# Antibody Fv variants against a bacterial acyl carrier protein

Target, a bacterial acyl carrier protein: MSVEEEVKEAIVQTLSVKPEEVKVEEKLSDSLGVDSTEMVDLTVALEKKFGVKIDAKEITKSSSPQEIVTLIESKKAAS

Starting Fv: VH: QVQLVQSGAEVKKPGSSVKVSCKASGGSIIDMDISWVRQAPGQGLEYLGYIRVFYDLIRYNQKFKGRVTITADKSTSTAYMELSSLRSEDTAVYYCARLRLGFRKSDDDDYWGQGTMVTVSS VL: DVVMTQSPLSLPVTLGQPASISCRSSQSLVDSDGDNDLYWFQQRPGQSPRRLIYKASNRASGVPDRFSGSGSGTDFTLKISRVEAEDVGVYYCMQSINYQFTFGQGTKLEIK

The site spans helices and loops of the target. In the starting design, CDR-H2 lies against the helical residues Q13, T14, D41, V44, A45 and K48, with heavy Y50, heavy R52 and heavy R59 converging on target D41. CDR-H1 meets target S16, and CDR-H3 reaches the loops around target S16 and G33. The light chain covers target D35, T37 and V40 and sets the aspartates of CDR-L1 against target K61.

Every structure and binding effect described here comes from computation, not measurement. Antibody residues are marked heavy or light, and unmarked residues belong to the target. Numbering is sequential along each chain.

## CDR-H1 and the S16 loop

The first mutant, heavy D33→N, outperforms the starting design in silico. Both side chains only graze target S16, and the added contact lies elsewhere, between light D31 and target S36. Shedding a negative charge near an acidic target may help, but the local contacts do not explain the gain. This mutant becomes the running best.

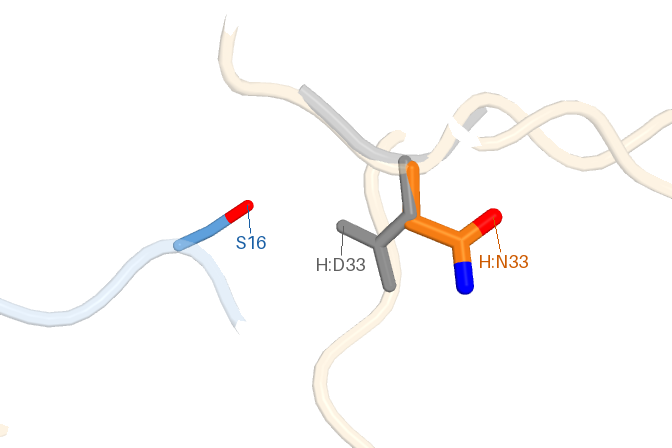
Heavy D33→N beside target S16, with the old side chain in gray, the new one in orange and the target in blue. In every panel, a dashed line is a polar contact in that particular model; the description keeps to bonds found in a majority of the models.

## CDR-H2 and the D41 helix

Heavy R59→Y is predicted to destabilize the complex severely. The arginine forms a salt bridge with target D41, whereas the neutral tyrosine merely brushes V40 and D41. Heavy R52 also loses its salt bridge and packing with D41, while gaining a hydrogen bond to the Q13 backbone, and heavy Y55 loses its hydrogen bond to Q13. Heavy R59 thus appears to support a wider polar network, and it stays.

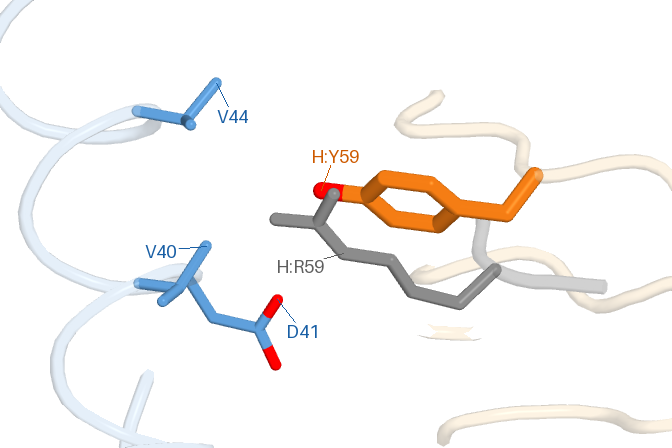
Heavy R59→Y with target V40, D41 and V44.

For heavy L57→E, the predicted effect is strongly negative. Leucine rests against target D41, V44 and K48. The mutant cannot be placed with confidence, so its contacts are unknown. A plausible reading is that a carboxylate suits neither the nonpolar V44 nor the acidic D41, even with K48 nearby. The edit is dropped.

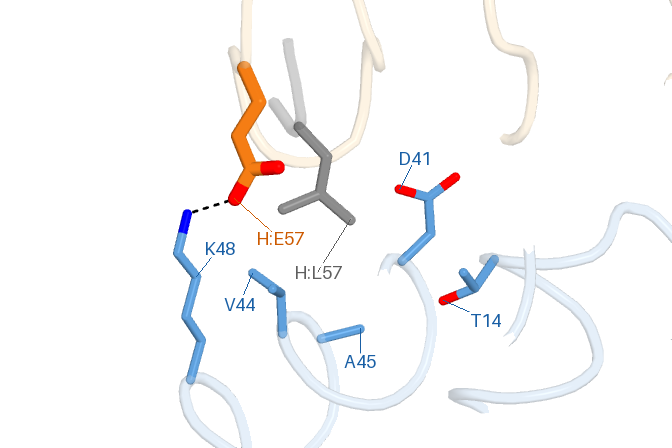
Heavy L57→E with target T14, D41, V44, A45 and K48.

## The light chain at K61 and T37

Light D33→E and light Y99→T, made together, are predicted to be helpful. In the running best, light D33 simply lies against target K61; the longer glutamate keeps that contact and hydrogen bonds to S62. Light Y99 covers target T37 and V40, while the smaller threonine retains only T37 in this model. Heavy L57 also loses touch with K48. The extra reach of glutamate could account for the gain, but neither edit is tested alone. Both enter the running best.

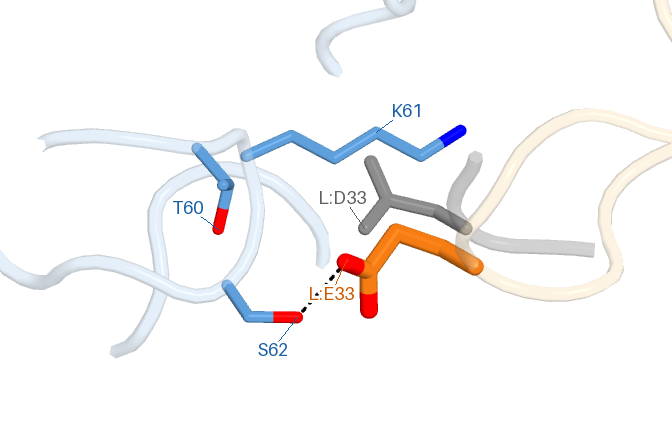
Light D33→E with target T60, K61 and S62.

## The heavy chain near Q13 and S31

Heavy F54→T is predicted to be harmless, though no improvement. Threonine sits against target Q13 just as phenylalanine does, which suggests that this contact does not require an aromatic ring. The running best keeps phenylalanine.

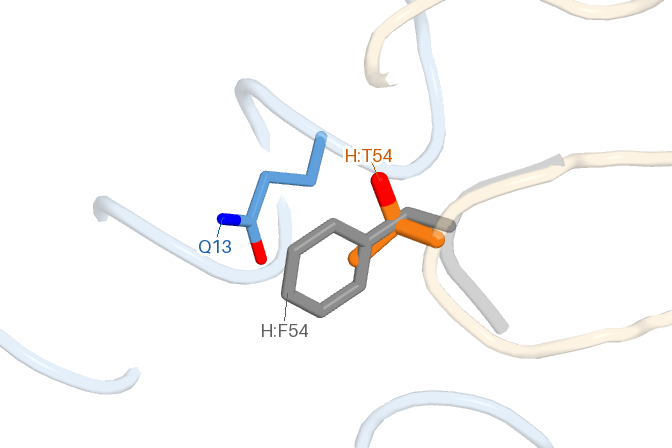
Heavy F54→T beside target Q13.

The charge reversal heavy K105→E performs about level with the running best in silico. Lysine makes only glancing contact with target D30 and S31, while glutamate forms a salt bridge with K23. An ion pair at the rim of an interface often barely repays the cost of displacing water, which may be the case here. The edit is not carried forward.

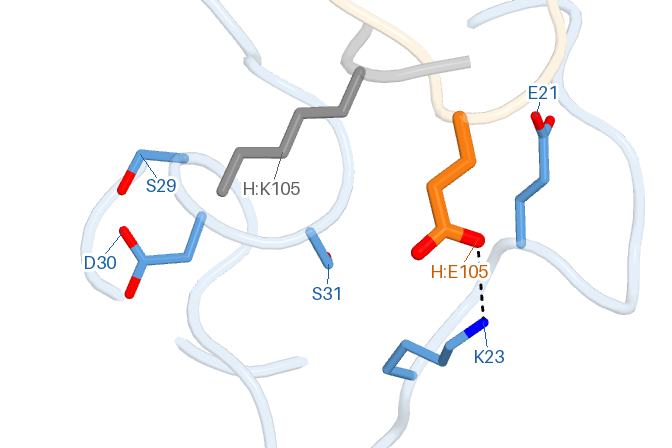
Heavy K105→E with target E21, K23, S29, D30 and S31.

Heavy F54→Y underperforms the running best in silico. The ring still meets target Q13, and the tyrosine adds a hydrogen bond to E9, but neighboring heavy Y55 loses its hydrogen bond to Q13. At target D35, packing by light K55 gives way to packing by heavy L101. Since threonine is tolerated at this position, the likely trouble is that the new bond disturbs the adjacent contacts. Phenylalanine stays.

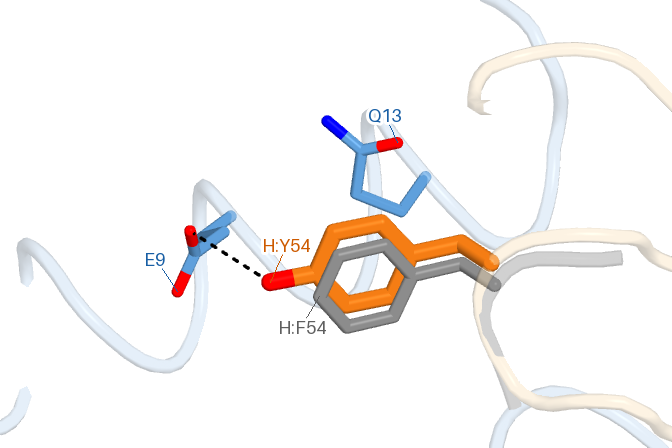
Heavy F54→Y with target E9 and Q13.

## The loops around D35 and S16

Pairing heavy D108→K with light K55→L has an essentially neutral predicted effect. Heavy D108 has no lasting contact with the target, and the lysine only skims K18. Light L55 keeps the packing against target D35, giving up a hydrogen bond to the V34 backbone but removing a positive charge close to K61. These changes may cancel, although the pair cannot show what either edit does alone. Neither is kept.

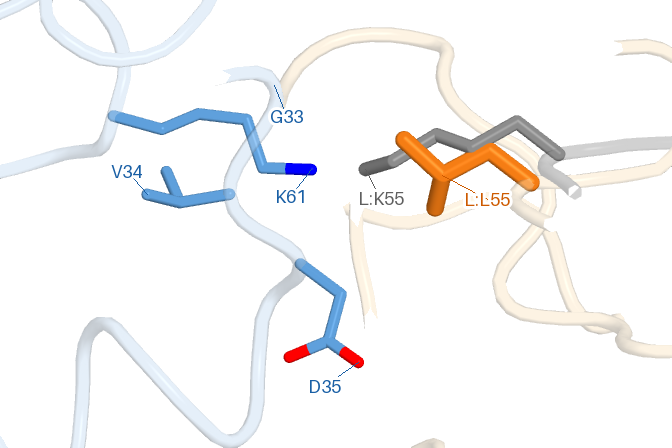
Light K55→L with target G33, V34, D35 and K61.

Heavy D31→N is predicted to stabilize the complex. The aspartate has a backbone hydrogen bond with target S16; the asparagine bonds to S16 backbone to backbone and also settles against Q13. Heavy R52 gains contact with E38 and heavy Y55 with K48, while heavy R104 loses a hydrogen bond to the L15 backbone. A neutral amide may be easier to seat against this surface than a carboxylate. The edit joins the running best.

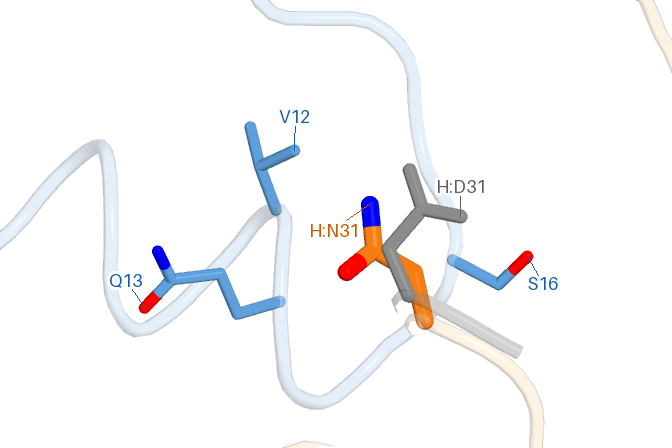
Heavy D31→N with target V12, Q13 and S16.

With heavy R100→H, predicted binding hardly moves. Arginine hydrogen bonds to the backbone of target L15 and S16, which the shorter histidine scarcely reaches. Contacts from heavy R52 to E38, light K55 to G33 and light T99 to T37 are also lost or reduced. However, heavy R104 regains its bond to the L15 backbone and may compensate. The running best retains heavy R100.

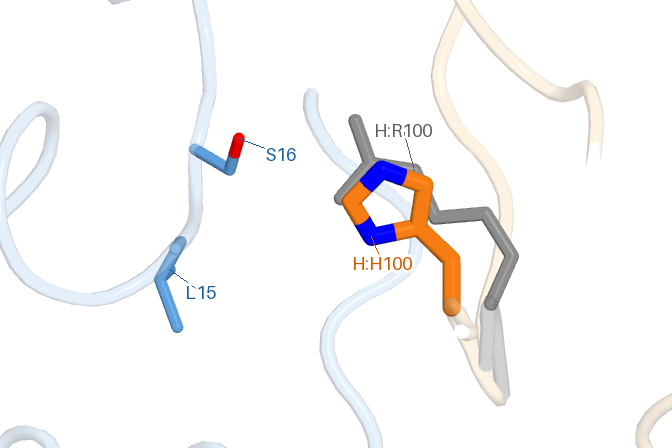
Heavy R100→H with target L15 and S16.

## The helix face at V44 and A45

Heavy L57→I has a positive predicted effect. Leucine now contacts target D41 and V44, and isoleucine holds both while adding A45. Heavy Y55 also comes to rest on K49, although light D35 loses its packing against K61 and light K55 its hydrogen bonds to the G33 and V34 backbone. Taken with the glutamate mutant, this points to a nonpolar position where branching closer to the backbone fits the helix better. The edit is carried forward.

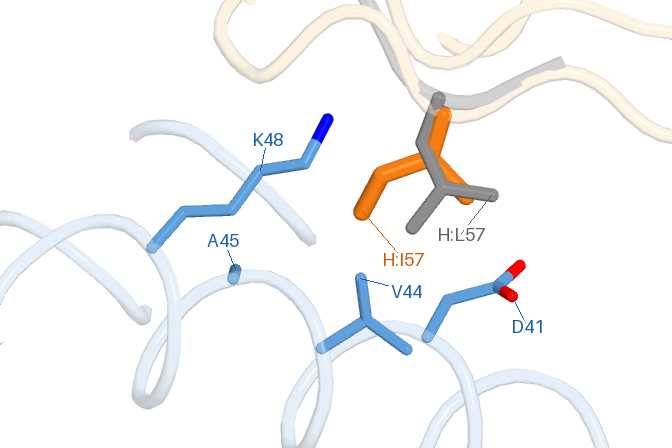
Heavy L57→I with target D41, V44, A45 and K48.

## Polar contacts at E21, K61 and D41

The mutant combining heavy S106→Y and light D31→S roughly matches the running best in silico. Heavy S106 is only fleetingly near target K18 and E21, whereas tyrosine leans on E21. Light D31 touches S36 and forms a salt bridge with K61; serine offers a hydrogen bond to K61 instead. Among other shifts, light E33 loses its bond to S62, light D35 regains packing with K61, and light D37 comes near the like-charged target D35. Gains and losses may offset each other, and neither edit is retained.

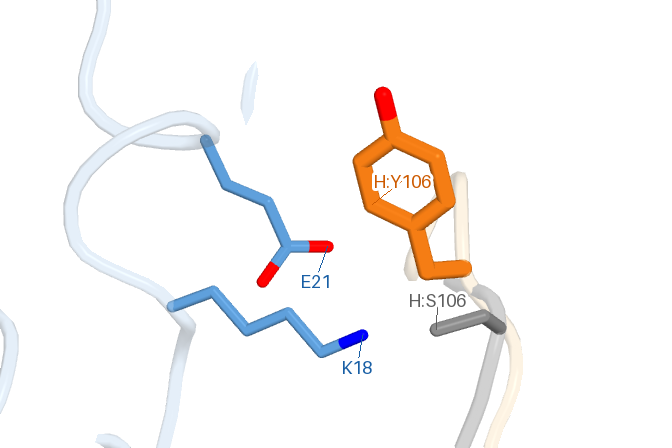
Heavy S106→Y with target K18 and E21.

Together, heavy N31→G and heavy R52→L are predicted to be harmful. Glycine makes a backbone hydrogen bond with target S16 but lacks the asparagine's contact with Q13. Leucine still touches T14 and D41, yet cannot reproduce the arginine's hydrogen bond to the T14 backbone or its salt bridge with D41. Heavy Y55 also loses its hold on Q13, K48 and K49, while heavy L101 gains contact with target D35, T37 and E38. The missing salt bridge is a reasonable suspect, given heavy R59→Y, but the two edits are not separated. Both are dropped.

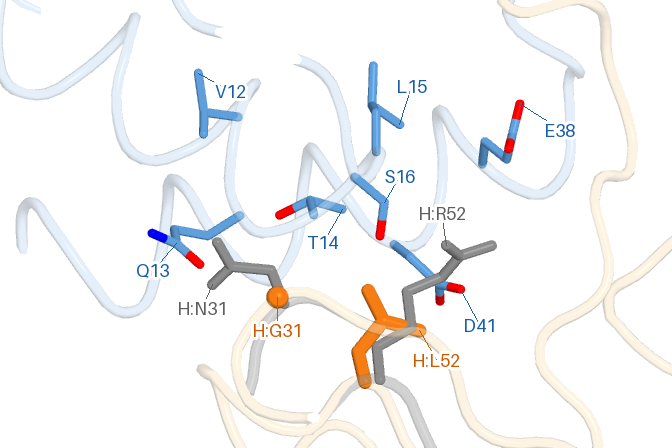
Heavy R52→L and heavy N31→G with target V12, Q13, T14, L15, S16, E38 and D41.

## CDR-H3 at L32 and CDR-L3 at T37

Heavy K105→L leaves the predicted stability of the complex about where it was. In the running best the lysine lies along target L32, whereas leucine only grazes E21. Adjacent heavy S106 picks up contacts with K18 and E21, and light D35 with K61. With lysine, glutamate and leucine faring alike, this position seems fairly indifferent to charge. Lysine remains.

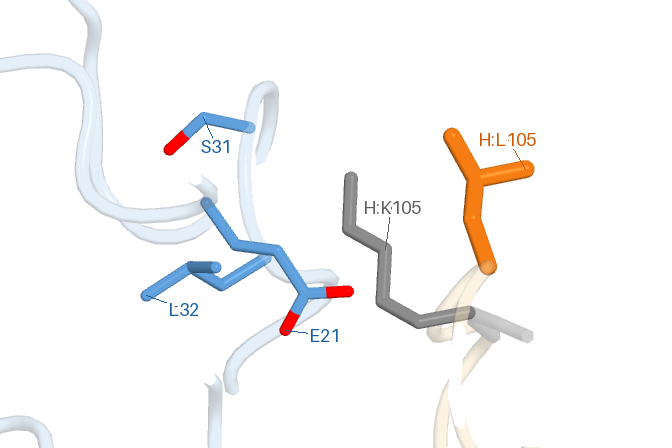
Heavy K105→L with target E21, S31 and L32.

Light F101→W is predicted to be neither helpful nor harmful. Both rings press against target T37, and tryptophan adds a hydrogen bond to it. Light T99 loses its packing with T37 and V40, while heavy Y50, heavy L101 and heavy S106 gain contacts with target T37, D35 and E21, respectively. The larger ring seems to redistribute contacts without improving the overall fit, and it is not kept.

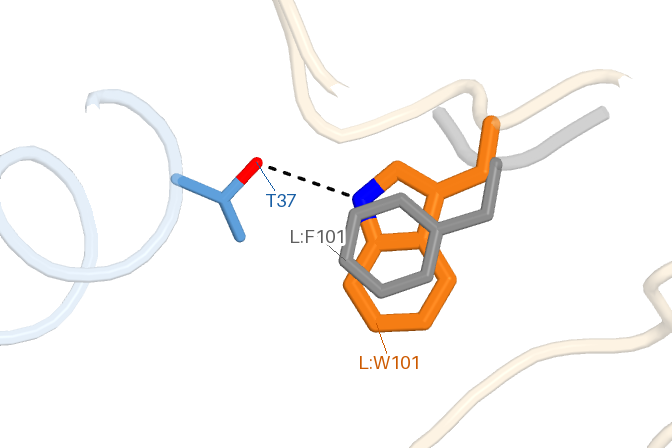
Light F101→W beside target T37.

## The whole interface

The best design overall carries heavy D31→N, heavy D33→N, heavy L57→I, light D33→E and light Y99→T. It outperforms the starting design in silico by a wide margin, and its interface is modelled with confidence.

Its sequence: VH: QVQLVQSGAEVKKPGSSVKVSCKASGGSIINMNISWVRQAPGQGLEYLGYIRVFYDIIRYNQKFKGRVTITADKSTSTAYMELSSLRSEDTAVYYCARLRLGFRKSDDDDYWGQGTMVTVSS VL: DVVMTQSPLSLPVTLGQPASISCRSSQSLVDSEGDNDLYWFQQRPGQSPRRLIYKASNRASGVPDRFSGSGSGTDFTLKISRVEAEDVGVYYCMQSINTQFTFGQGTKLEIK

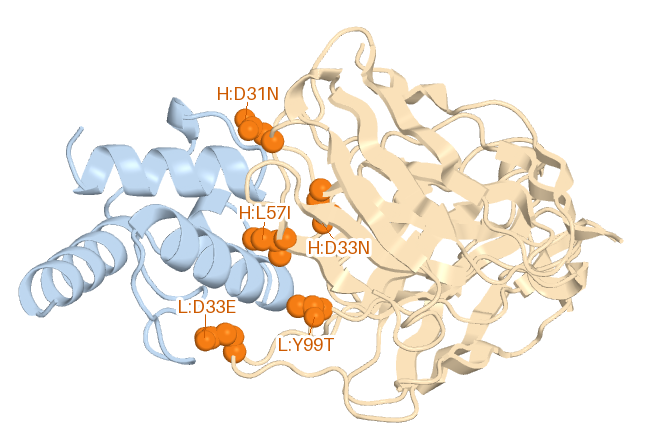
The final complex, with the target in pale blue, the Fv in pale orange and side chains that differ from the start as orange spheres.

The predictions favor an interface built around target D41, with arginines at heavy 52 and heavy 59 supplying salt bridges and heavy Y50 a hydrogen bond. Beside them, heavy 57 calls for a nonpolar side chain against V44 and A45, isoleucine being the best of those tried. Heavy Y55 spans Q13 and the K48 end of the helix, and its hydrogen bond to Q13 disappears in every underperforming mutant that can be placed. In CDR-H1, asparagine is preferred to aspartate at heavy 31 and heavy 33.

Heavy F103 covers a largely nonpolar patch at target L15, V17, L32 and V34, though no mutant tests it. On the light chain, the favored design surrounds K61 with acidic side chains and meets T37 with light T99 and light F101; light E33 and light T99 are supported only as a pair.

The predictions argue against replacing the arginines at target D41 with neutral residues, most directly at heavy 59, and against glutamate at heavy 57 or tyrosine at heavy 54. Heavy 100, heavy 105 and light 101 tolerate the edits tried without benefiting. An added hydrogen bond or salt bridge is not enough in itself to improve predicted binding, so each is best judged together with its effect on the contacts around D41 and Q13.